# Exploring a minibinder for a GCN5-related N-acetyltransferase

A leucine on a surface helix marks this site on a GCN5-related N-acetyltransferase from Desulforamulus, and a 65-residue minibinder gathers side chains around it. All structures and binding outcomes here come from computation, and none has been measured.

Target sequence: MIIRRALQKESLQLSALALRSKKFWGYNNDFIERCCQELVLSPEYIATSQVYVLKNEQIWGFYGMSGKDSEASLDYLFIEPSKINHGYGRSLWLHAVKKATELGFNSILIDSDPNAKGFYLAMGAKQIGEVSSGSIPGRLLPLFCYTIDRFTV

Starting binder: MFFSRRGRRFEFSPEDRREFAEQFEEVLEEAGQSLTDEQREALESPEGFLKFLSAFIRLLADRPQ

Computed backbone of the complex, before any changes:
């Protein structure tokens, strides 16, 4: 099992994985259709952002992280449905935190799926509010912030 | 599923559209298929591309793992 940078030619595969994960959590096809474009990773996004896959025989999960100034945005964190509850989400999260730290970010923001609140709490992020969904009018998403601890004060 | 993407709309560049089209072809070829001329033509416009991409990704997501 390894974590490595995603390839631009994997953009379609990763987009499909994200959609499978959403469907697994009980979202119906109408909801999925509305948010499908929001879930798509473009080849350019992969090339210009921090996108990493967790791979064994196949890709079992990935994250995508962008950001500017002092704040990272964790845009994607998805695990293949058949591979959840094996610690792979935590492995990808810890890798993202390390990467954000190396890149000089002070925090990581997450617009969390409501079904993922428990995960981000367990990772040590705090809910700081709510934000509007980009794809679903009227839907609010929990907003989490993880503060990166760089203590050399 | 651990995270919804932050609401952000991207426009796909011609290069992104070409790369996705190559990926569509690879997936179809594994099933003994290829894009039709009508599909190739539809992929030339941003609107046609987005409709095809959305439908294709949903189809892939419904495949057995």
């Amino acid at each position: 099992m390894i974590i490595r940078r995603a390839l631009q030619k994997e953009s379609l595969q990763l987009s499909a994985l994200a959609l499978r994960s959403k469907k697994f959590w009980g979202y119906n096809n109408d909801f999925i259709e509305r948010c499908c474009q929001e879930l798509v990773l473009s080849p350019e996004y992969i090339a210009t952002s921090q996108v990493y896959v967790l791979k064994n025989e196949q890709i079992w999960g990935f994250y995508g992280m962008s950001g500017k100034d002092s704040e990272a945005s964790l845009d994607y964190l998805f695990i293949e449905p058949s591979k959840i509850n094996h610690g792979y989400g935590r492995s990808l999260w810890l890798h993202a935190v390390k990467k954000a730290t190396e890149l000089g970010f002070n925090s990581i923001l997450i617009d969390s799926d409501p079904n993922a609140k428990g995960f981000y709490l367990a990772m040590g992020a705090k809910q700081i509010g709510e934000v509007s969904s980009g794809s679903i009018p009227g839907r609010l998403l929990p907003l989490f912030c993880y503060t990166i601890d760089r203590f050399t004060v | 599923m651990f995270f919804s993407r932050r609401g952000r709309r991207f426009e796909f560049s011609p290069e992104d559209r070409r790369e996705f089209a190559e990926q569509f072809e690879e997936v179809l070829e594994e099933a003994g298929q290829s894009l039709t001329d009508e599909q190739r033509e539809a992929l030339e416009s941003p609107e046609g591309f987005l409709k095809f991409l959305s439908a294709f990704i949903r189809l892939l997501a419904d495949r057995p793992q």

That leucine, the target's L12, meets F20, Q23 and F24 from the binder's first helix and F56, I57 and L60 from its third. Each mutant carries one or more swaps and is compared with the incumbent, the best design so far.

## 1. What does F10R do in the binder's opening loop?

It is expected to help, and this mutant becomes the incumbent. The phenylalanine only grazes the target's Q37, and the arginine finds no lasting partner, so contacts do not explain the gain. A charged side chain may simply suit a position left largely in water.

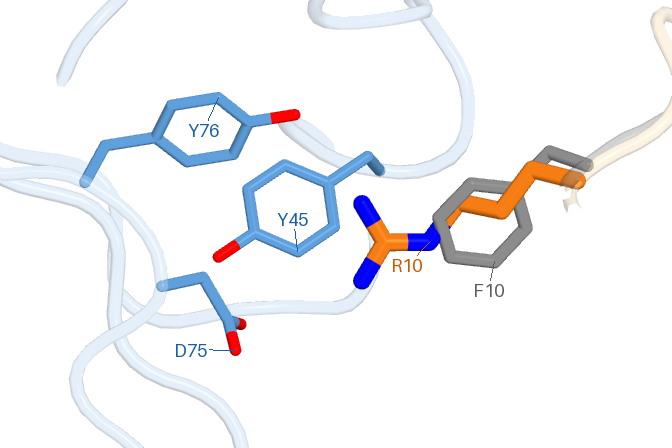
F10R is shown near target Y45, D75 and Y76, with the old side chain gray, the new one orange and target residues blue. Only one of the repeated predictions is pictured each time, with dashes for its possible hydrogen bonds; some don't hold up in repeat predictions, and the text doesn't count them.

## 2. How does F20Q/S54F fare?

The pair is predicted to be harmful. In helix 1, glutamine hydrogen-bonds to target S11 but gives up the ring's packing on V40 and S42. In helix 3, the new phenylalanine covers target C36, Q37 and V40, while binder L53 loses V40. The added bulk apparently does not replace F20, though either swap could be responsible.

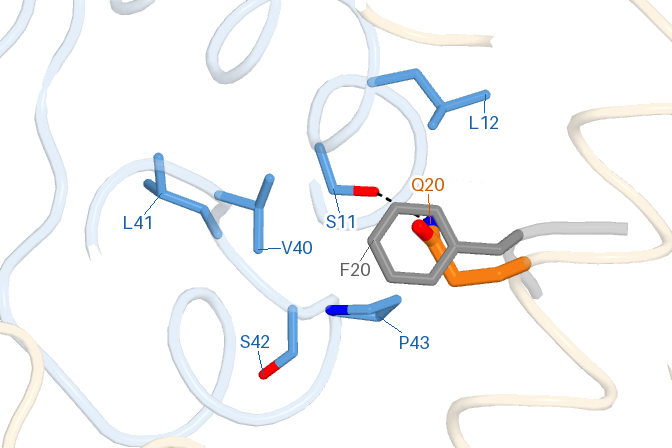
F20Q appears with target S11, L12, V40, S42 and P43.

## 3. What comes of M1V/F2K at the tip of the chain?

These swaps are predicted to be tolerated, without gain, so the incumbent stays. Binder position 1 moves from target L77 and Y120 to F78. Position 2 leaves target K22 and L39, and as lysine hydrogen-bonds to S73 and the L74 backbone. This loop end seems able to trade partners at little cost.

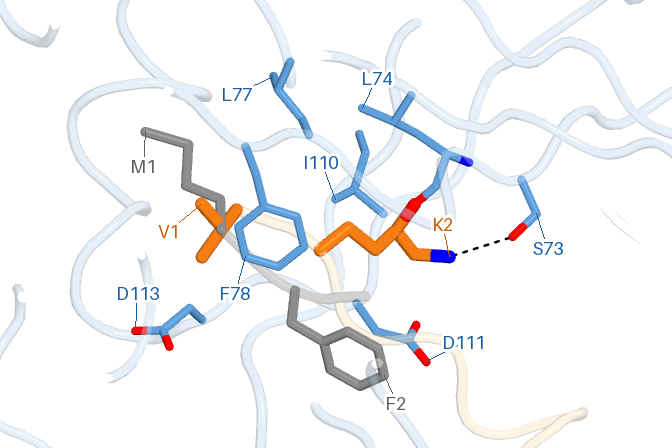
M1V/F2K is drawn with target S73, L74, L77, F78 and D111.

## 4. Does F24I make a difference?

It is predicted to be harmless, but is not kept. The helix 1 phenylalanine rests on target L12, which isoleucine hardly reaches. That suggests this particular contact is dispensable while other binder residues cover the leucine.

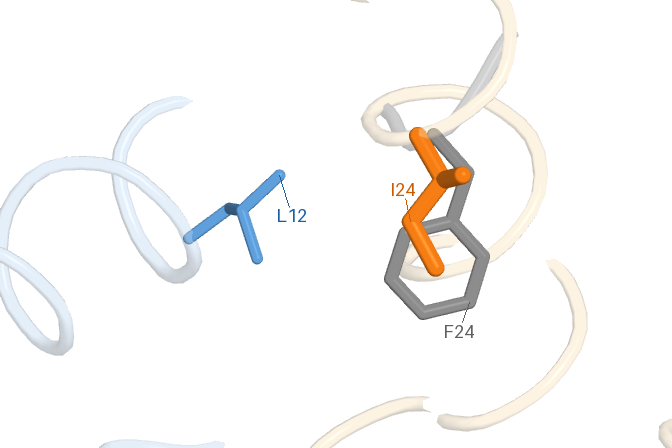
F24I sits beside target L12.

## 5. What happens with R10Y?

This swap is expected to hurt. Where the loop arginine has no settled contact, tyrosine just brushes target Q37 and Y45. As with the original phenylalanine, the ring may bury too little surface to be worth having in place of a charge.

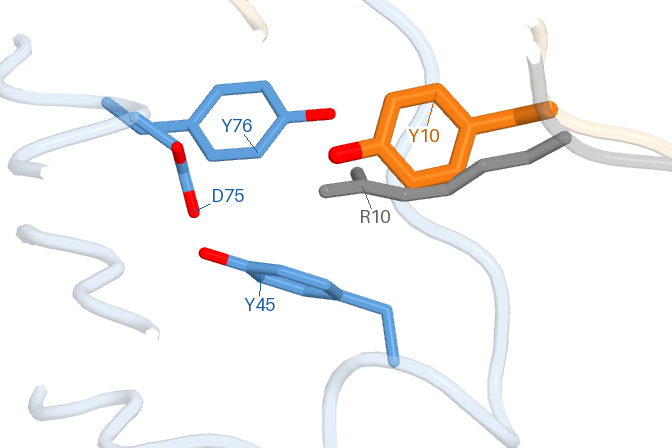
R10Y is pictured near target Y45, D75 and Y76.

## 6. And what about R10Y/Q65W?

The combination is predicted to be very damaging. Binder Y10 again skims target Q37. At the binder's tail, glutamine lies against target R20 and E80, whereas tryptophan moves to L12 and Q13, and binder F56 loses L12. Since R10Y alone costs less, tryptophan probably adds harm, perhaps by competing for an already covered leucine.

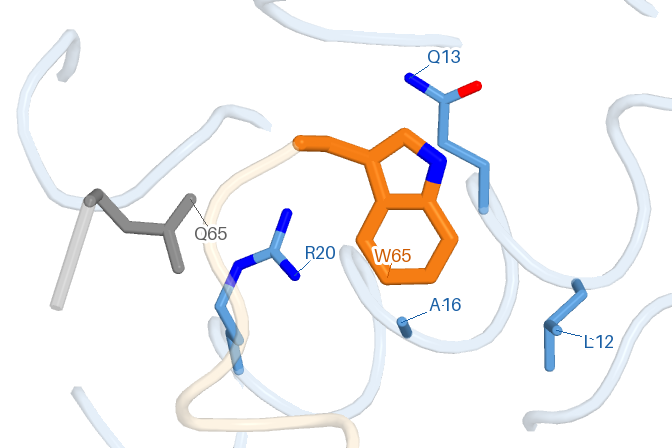
Q65W is shown with target L12, Q13, A16 and R20, the old binder overlaid on the new pose.

## 7. Where does R6N/V27M lead?

It is expected to hurt a great deal. Loop position 6 exchanges faint contact with target S132 for faint contact with D75 and D111. Methionine in helix 1 reaches target L12 more fully than valine, but the binder shifts, separating its R58 from target L19 and its Q65 from target R20. Crowding or the lost charge could be the cause.

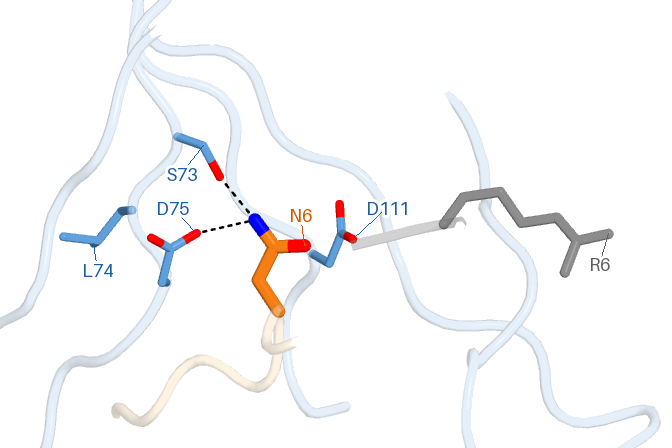
R6N appears with target S73, L74, D75 and D111, the old binder placed on the new pose.

## 8. What is the effect of F2R/Q23H?

This mutant is predicted to be severely harmful. The loop arginine gains a salt bridge to target D113 but lies near the like-charged K22, which phenylalanine packs against. In helix 1, histidine loses glutamine's hydrogen bonds to target S11 and the Q8 and L12 backbones. The binder repositions, and its D16 leaves target P43 and E44. These losses plausibly outweigh the bridge, though neither swap is tested alone.

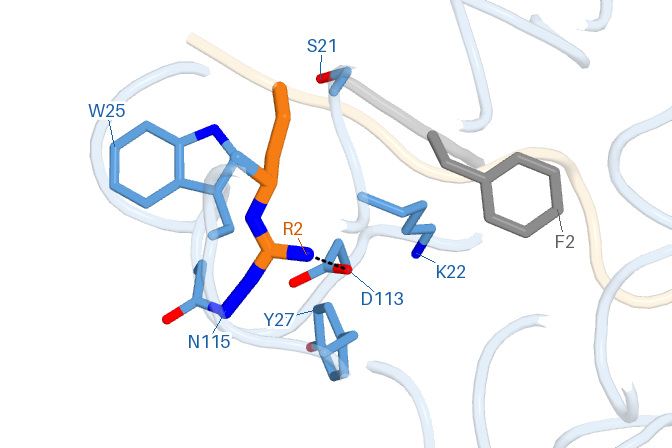
F2R is drawn with target K22, W25, Y27 and D113, the old binder superimposed on the new pose.

## 9. How does R10E/F20L compare?

The pair is predicted to be damaging. Binder position 10 reverses charge and still has no stable partner. Leucine at 20 retains target L12 and P43 but not S11, V40 or S42, and binder Q23 loses its hydrogen bond to target S11. Leucine may be too small to span the patch, although the glutamate could also contribute.

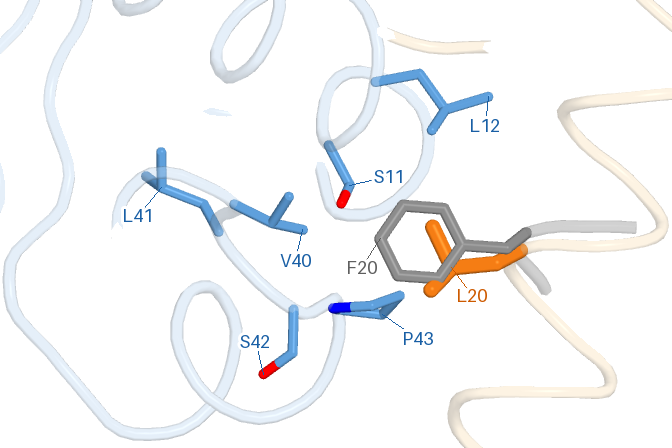
F20L faces target S11, L12, V40, S42 and P43.

## 10. Does L50S change anything?

It is predicted to be tolerated, and the incumbent stands. Leucine and serine alike make only glancing contact with target Q37, so this helix 3 position appears to have little hydrophobic packing against the target to lose.

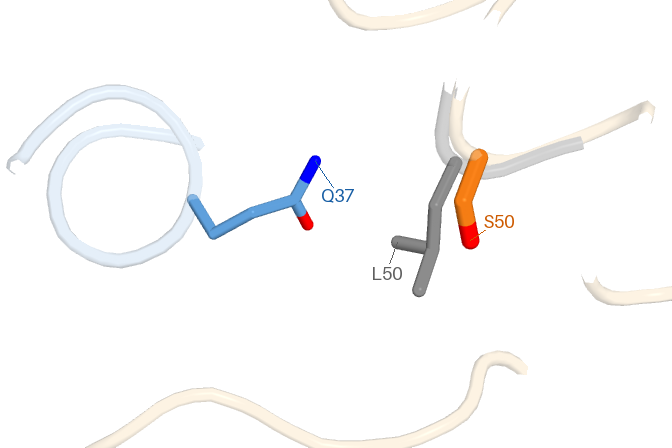
L50S lies next to target Q37.

## 11. What follows from R5Y/R10V?

Together these loop swaps are expected to hurt badly. Binder R5 lies against the acidic target D75, while tyrosine instead hydrogen-bonds to target E38. Valine at the previously unengaged position 10 makes a backbone hydrogen bond with target Q37, and the pose changes. Removing positive charge beside an acidic surface may cost more than the new bonds return.

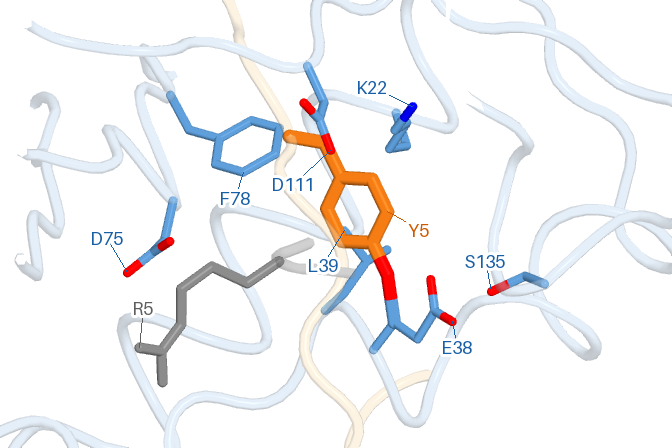
R5Y is shown with target E38, L39, D75 and D111, the old binder laid over the new pose.

## 12. How does Q23F/R58I turn out?

It is predicted to be harmful. Phenylalanine contacts target K9, S11, L12 and P43, but its ring cannot supply glutamine's hydrogen bonds. In helix 3, isoleucine touches target E33 without arginine's salt bridge to it or its packing on L19. The binder also shifts. Both swaps remove polar interactions, so either may explain the decline.

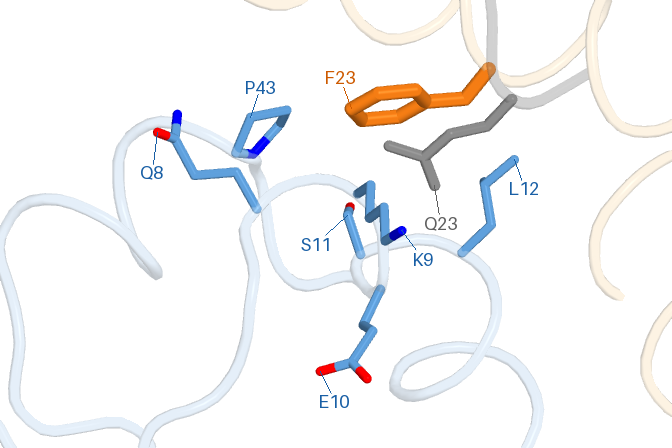
Q23F appears among target Q8, K9, S11, L12 and P43.

## 13. What does R58Y do by itself?

The swap is expected to hurt. Tyrosine keeps target L19, adds packing on I32 and hydrogen-bonds to the N29 and E33 backbones, but the salt bridge to E33 disappears. In this incumbent, a flexible, charged side chain seems to suit the spot better than a ring with broader contact.

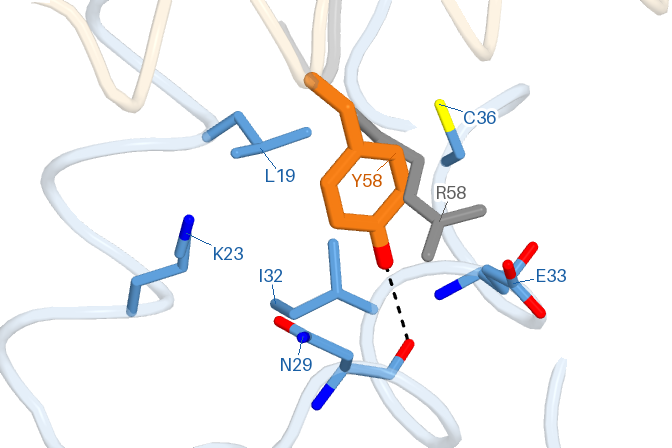
R58Y is pictured with target L19, N29, I32 and E33.

## 14. What results from R10F/Q65E?

This mutant is predicted to be damaging. The restored phenylalanine only skirts target Q37, E38 and V40. The tail glutamate leaves target R20 and E80, possibly repelled by the latter, and scarcely reaches Q58. Undoing F10R could account for the outcome alone, so the effect of Q65E is uncertain.

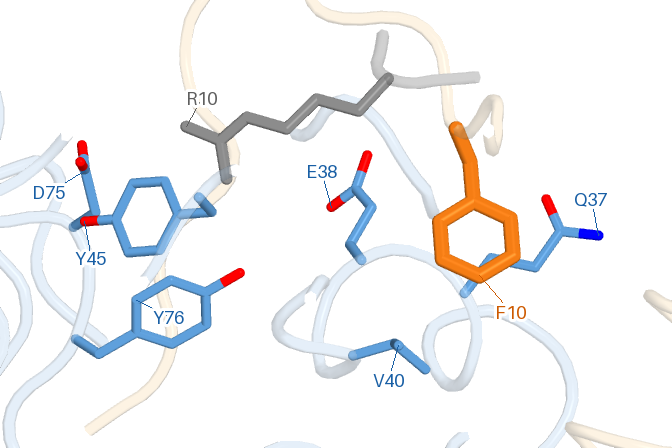
R10F is drawn near target Q37, E38, V40 and Y45.

## 15. How does E19M/L60V perform?

The pair is predicted to be advantageous, and it joins F10R in a new incumbent. In helix 1, methionine keeps glutamate's contact with target P43 and adds Q8. In helix 3, valine retains target L12 and A16 and gains a backbone hydrogen bond with R20. Less negative charge near target E44 and a closer fit of helix 3 are both plausible reasons. The gain comes even though binder Q23 loses its bond to target Q8 and binder R58 leaves target L19.

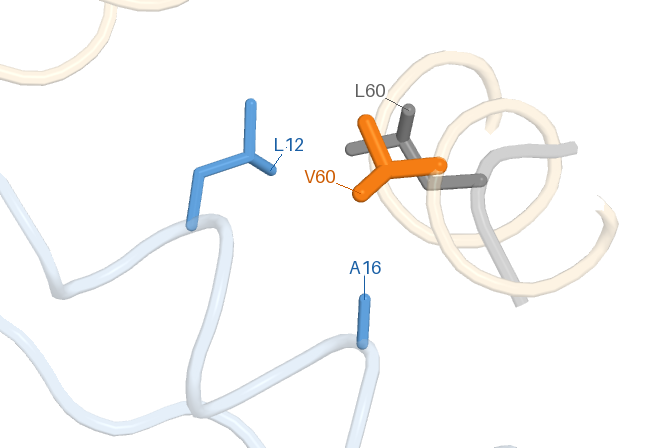
L60V sits alongside target L12 and A16.

## 16. What does F2L/Q65Y do to the chain ends?

It is expected to hurt. Binder F2 now rests on target A116, whereas leucine merely grazes F78. Tyrosine trades glutamine's packing on target R20 and E80 for light touches on Q13, R20 and Q58, and binder V60 loses target L12. Both ends seem less well seated, and their effects cannot be separated.

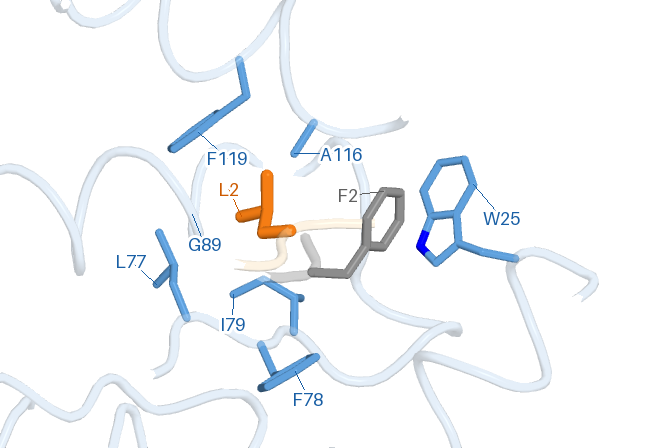
F2L is shown with target L77, F78, A116 and F119.

## 17. What happens with I57S?

This swap is predicted to be highly damaging. Isoleucine in helix 3 spans target L12, S15 and L19, while serine reaches only L19. Binder V60 also loses target L12, and binder A61 loses target A16 and L19. A small polar side chain probably leaves a hydrophobic gap and loosens the neighbouring turn.

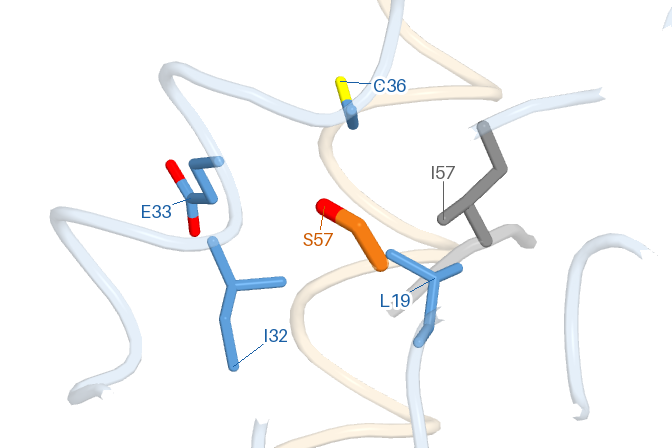
I57S appears with target L19, I32, E33 and C36, the old binder overlaid on the new pose.

## Which design comes out ahead?

The overall best carries F10R/E19M/L60V. Together these swaps are predicted to be very helpful relative to the start, and the interface is modelled with confidence.

Final binder: MFFSRRGRRREFSPEDRRMFAEQFEEVLEEAGQSLTDEQREALESPEGFLKFLSAFIRLVADRPQ

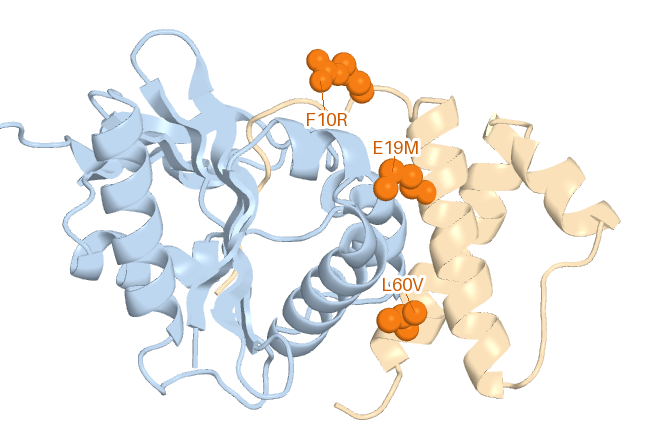
The whole final complex shows the target in pale blue and the binder in pale orange, with side chains that differ from the start as orange spheres.

## What does this target want from a binder?

The predictions favor hydrophobic cover along target L12, A16 and L19. The clearest case is binder position 57, where branched, nonpolar isoleucine is strongly preferred to serine, with compact V60 and A61 packing alongside. In helix 1, they favor an aromatic F20 reaching from target L12 to V40 and P43, and a Q23 that hydrogen-bonds to target S11 and the nearby backbone. Methionine at 19 is favored together with valine at 60. The evidence at 19, 20, 23 and 60 comes only from paired swaps.

Around this core, the predictions favor arginine over an aromatic ring at binder positions 10 and 58 and, less certainly, keeping R5, R6 and Q65. In the final model, binder R6 and D62 form salt bridges with target D111 and K23, respectively. Binder positions 24 and 50 accept smaller side chains, and the tip accepts M1V/F2K.

The changes to avoid are shrinking the central hydrophobic residues at 20 and 57, stripping away the hydrogen bonds at 23, and putting bulky rings on the tail. Extra contacts alone are a poor guide, since several mutants gain them and are still predicted to bind less well.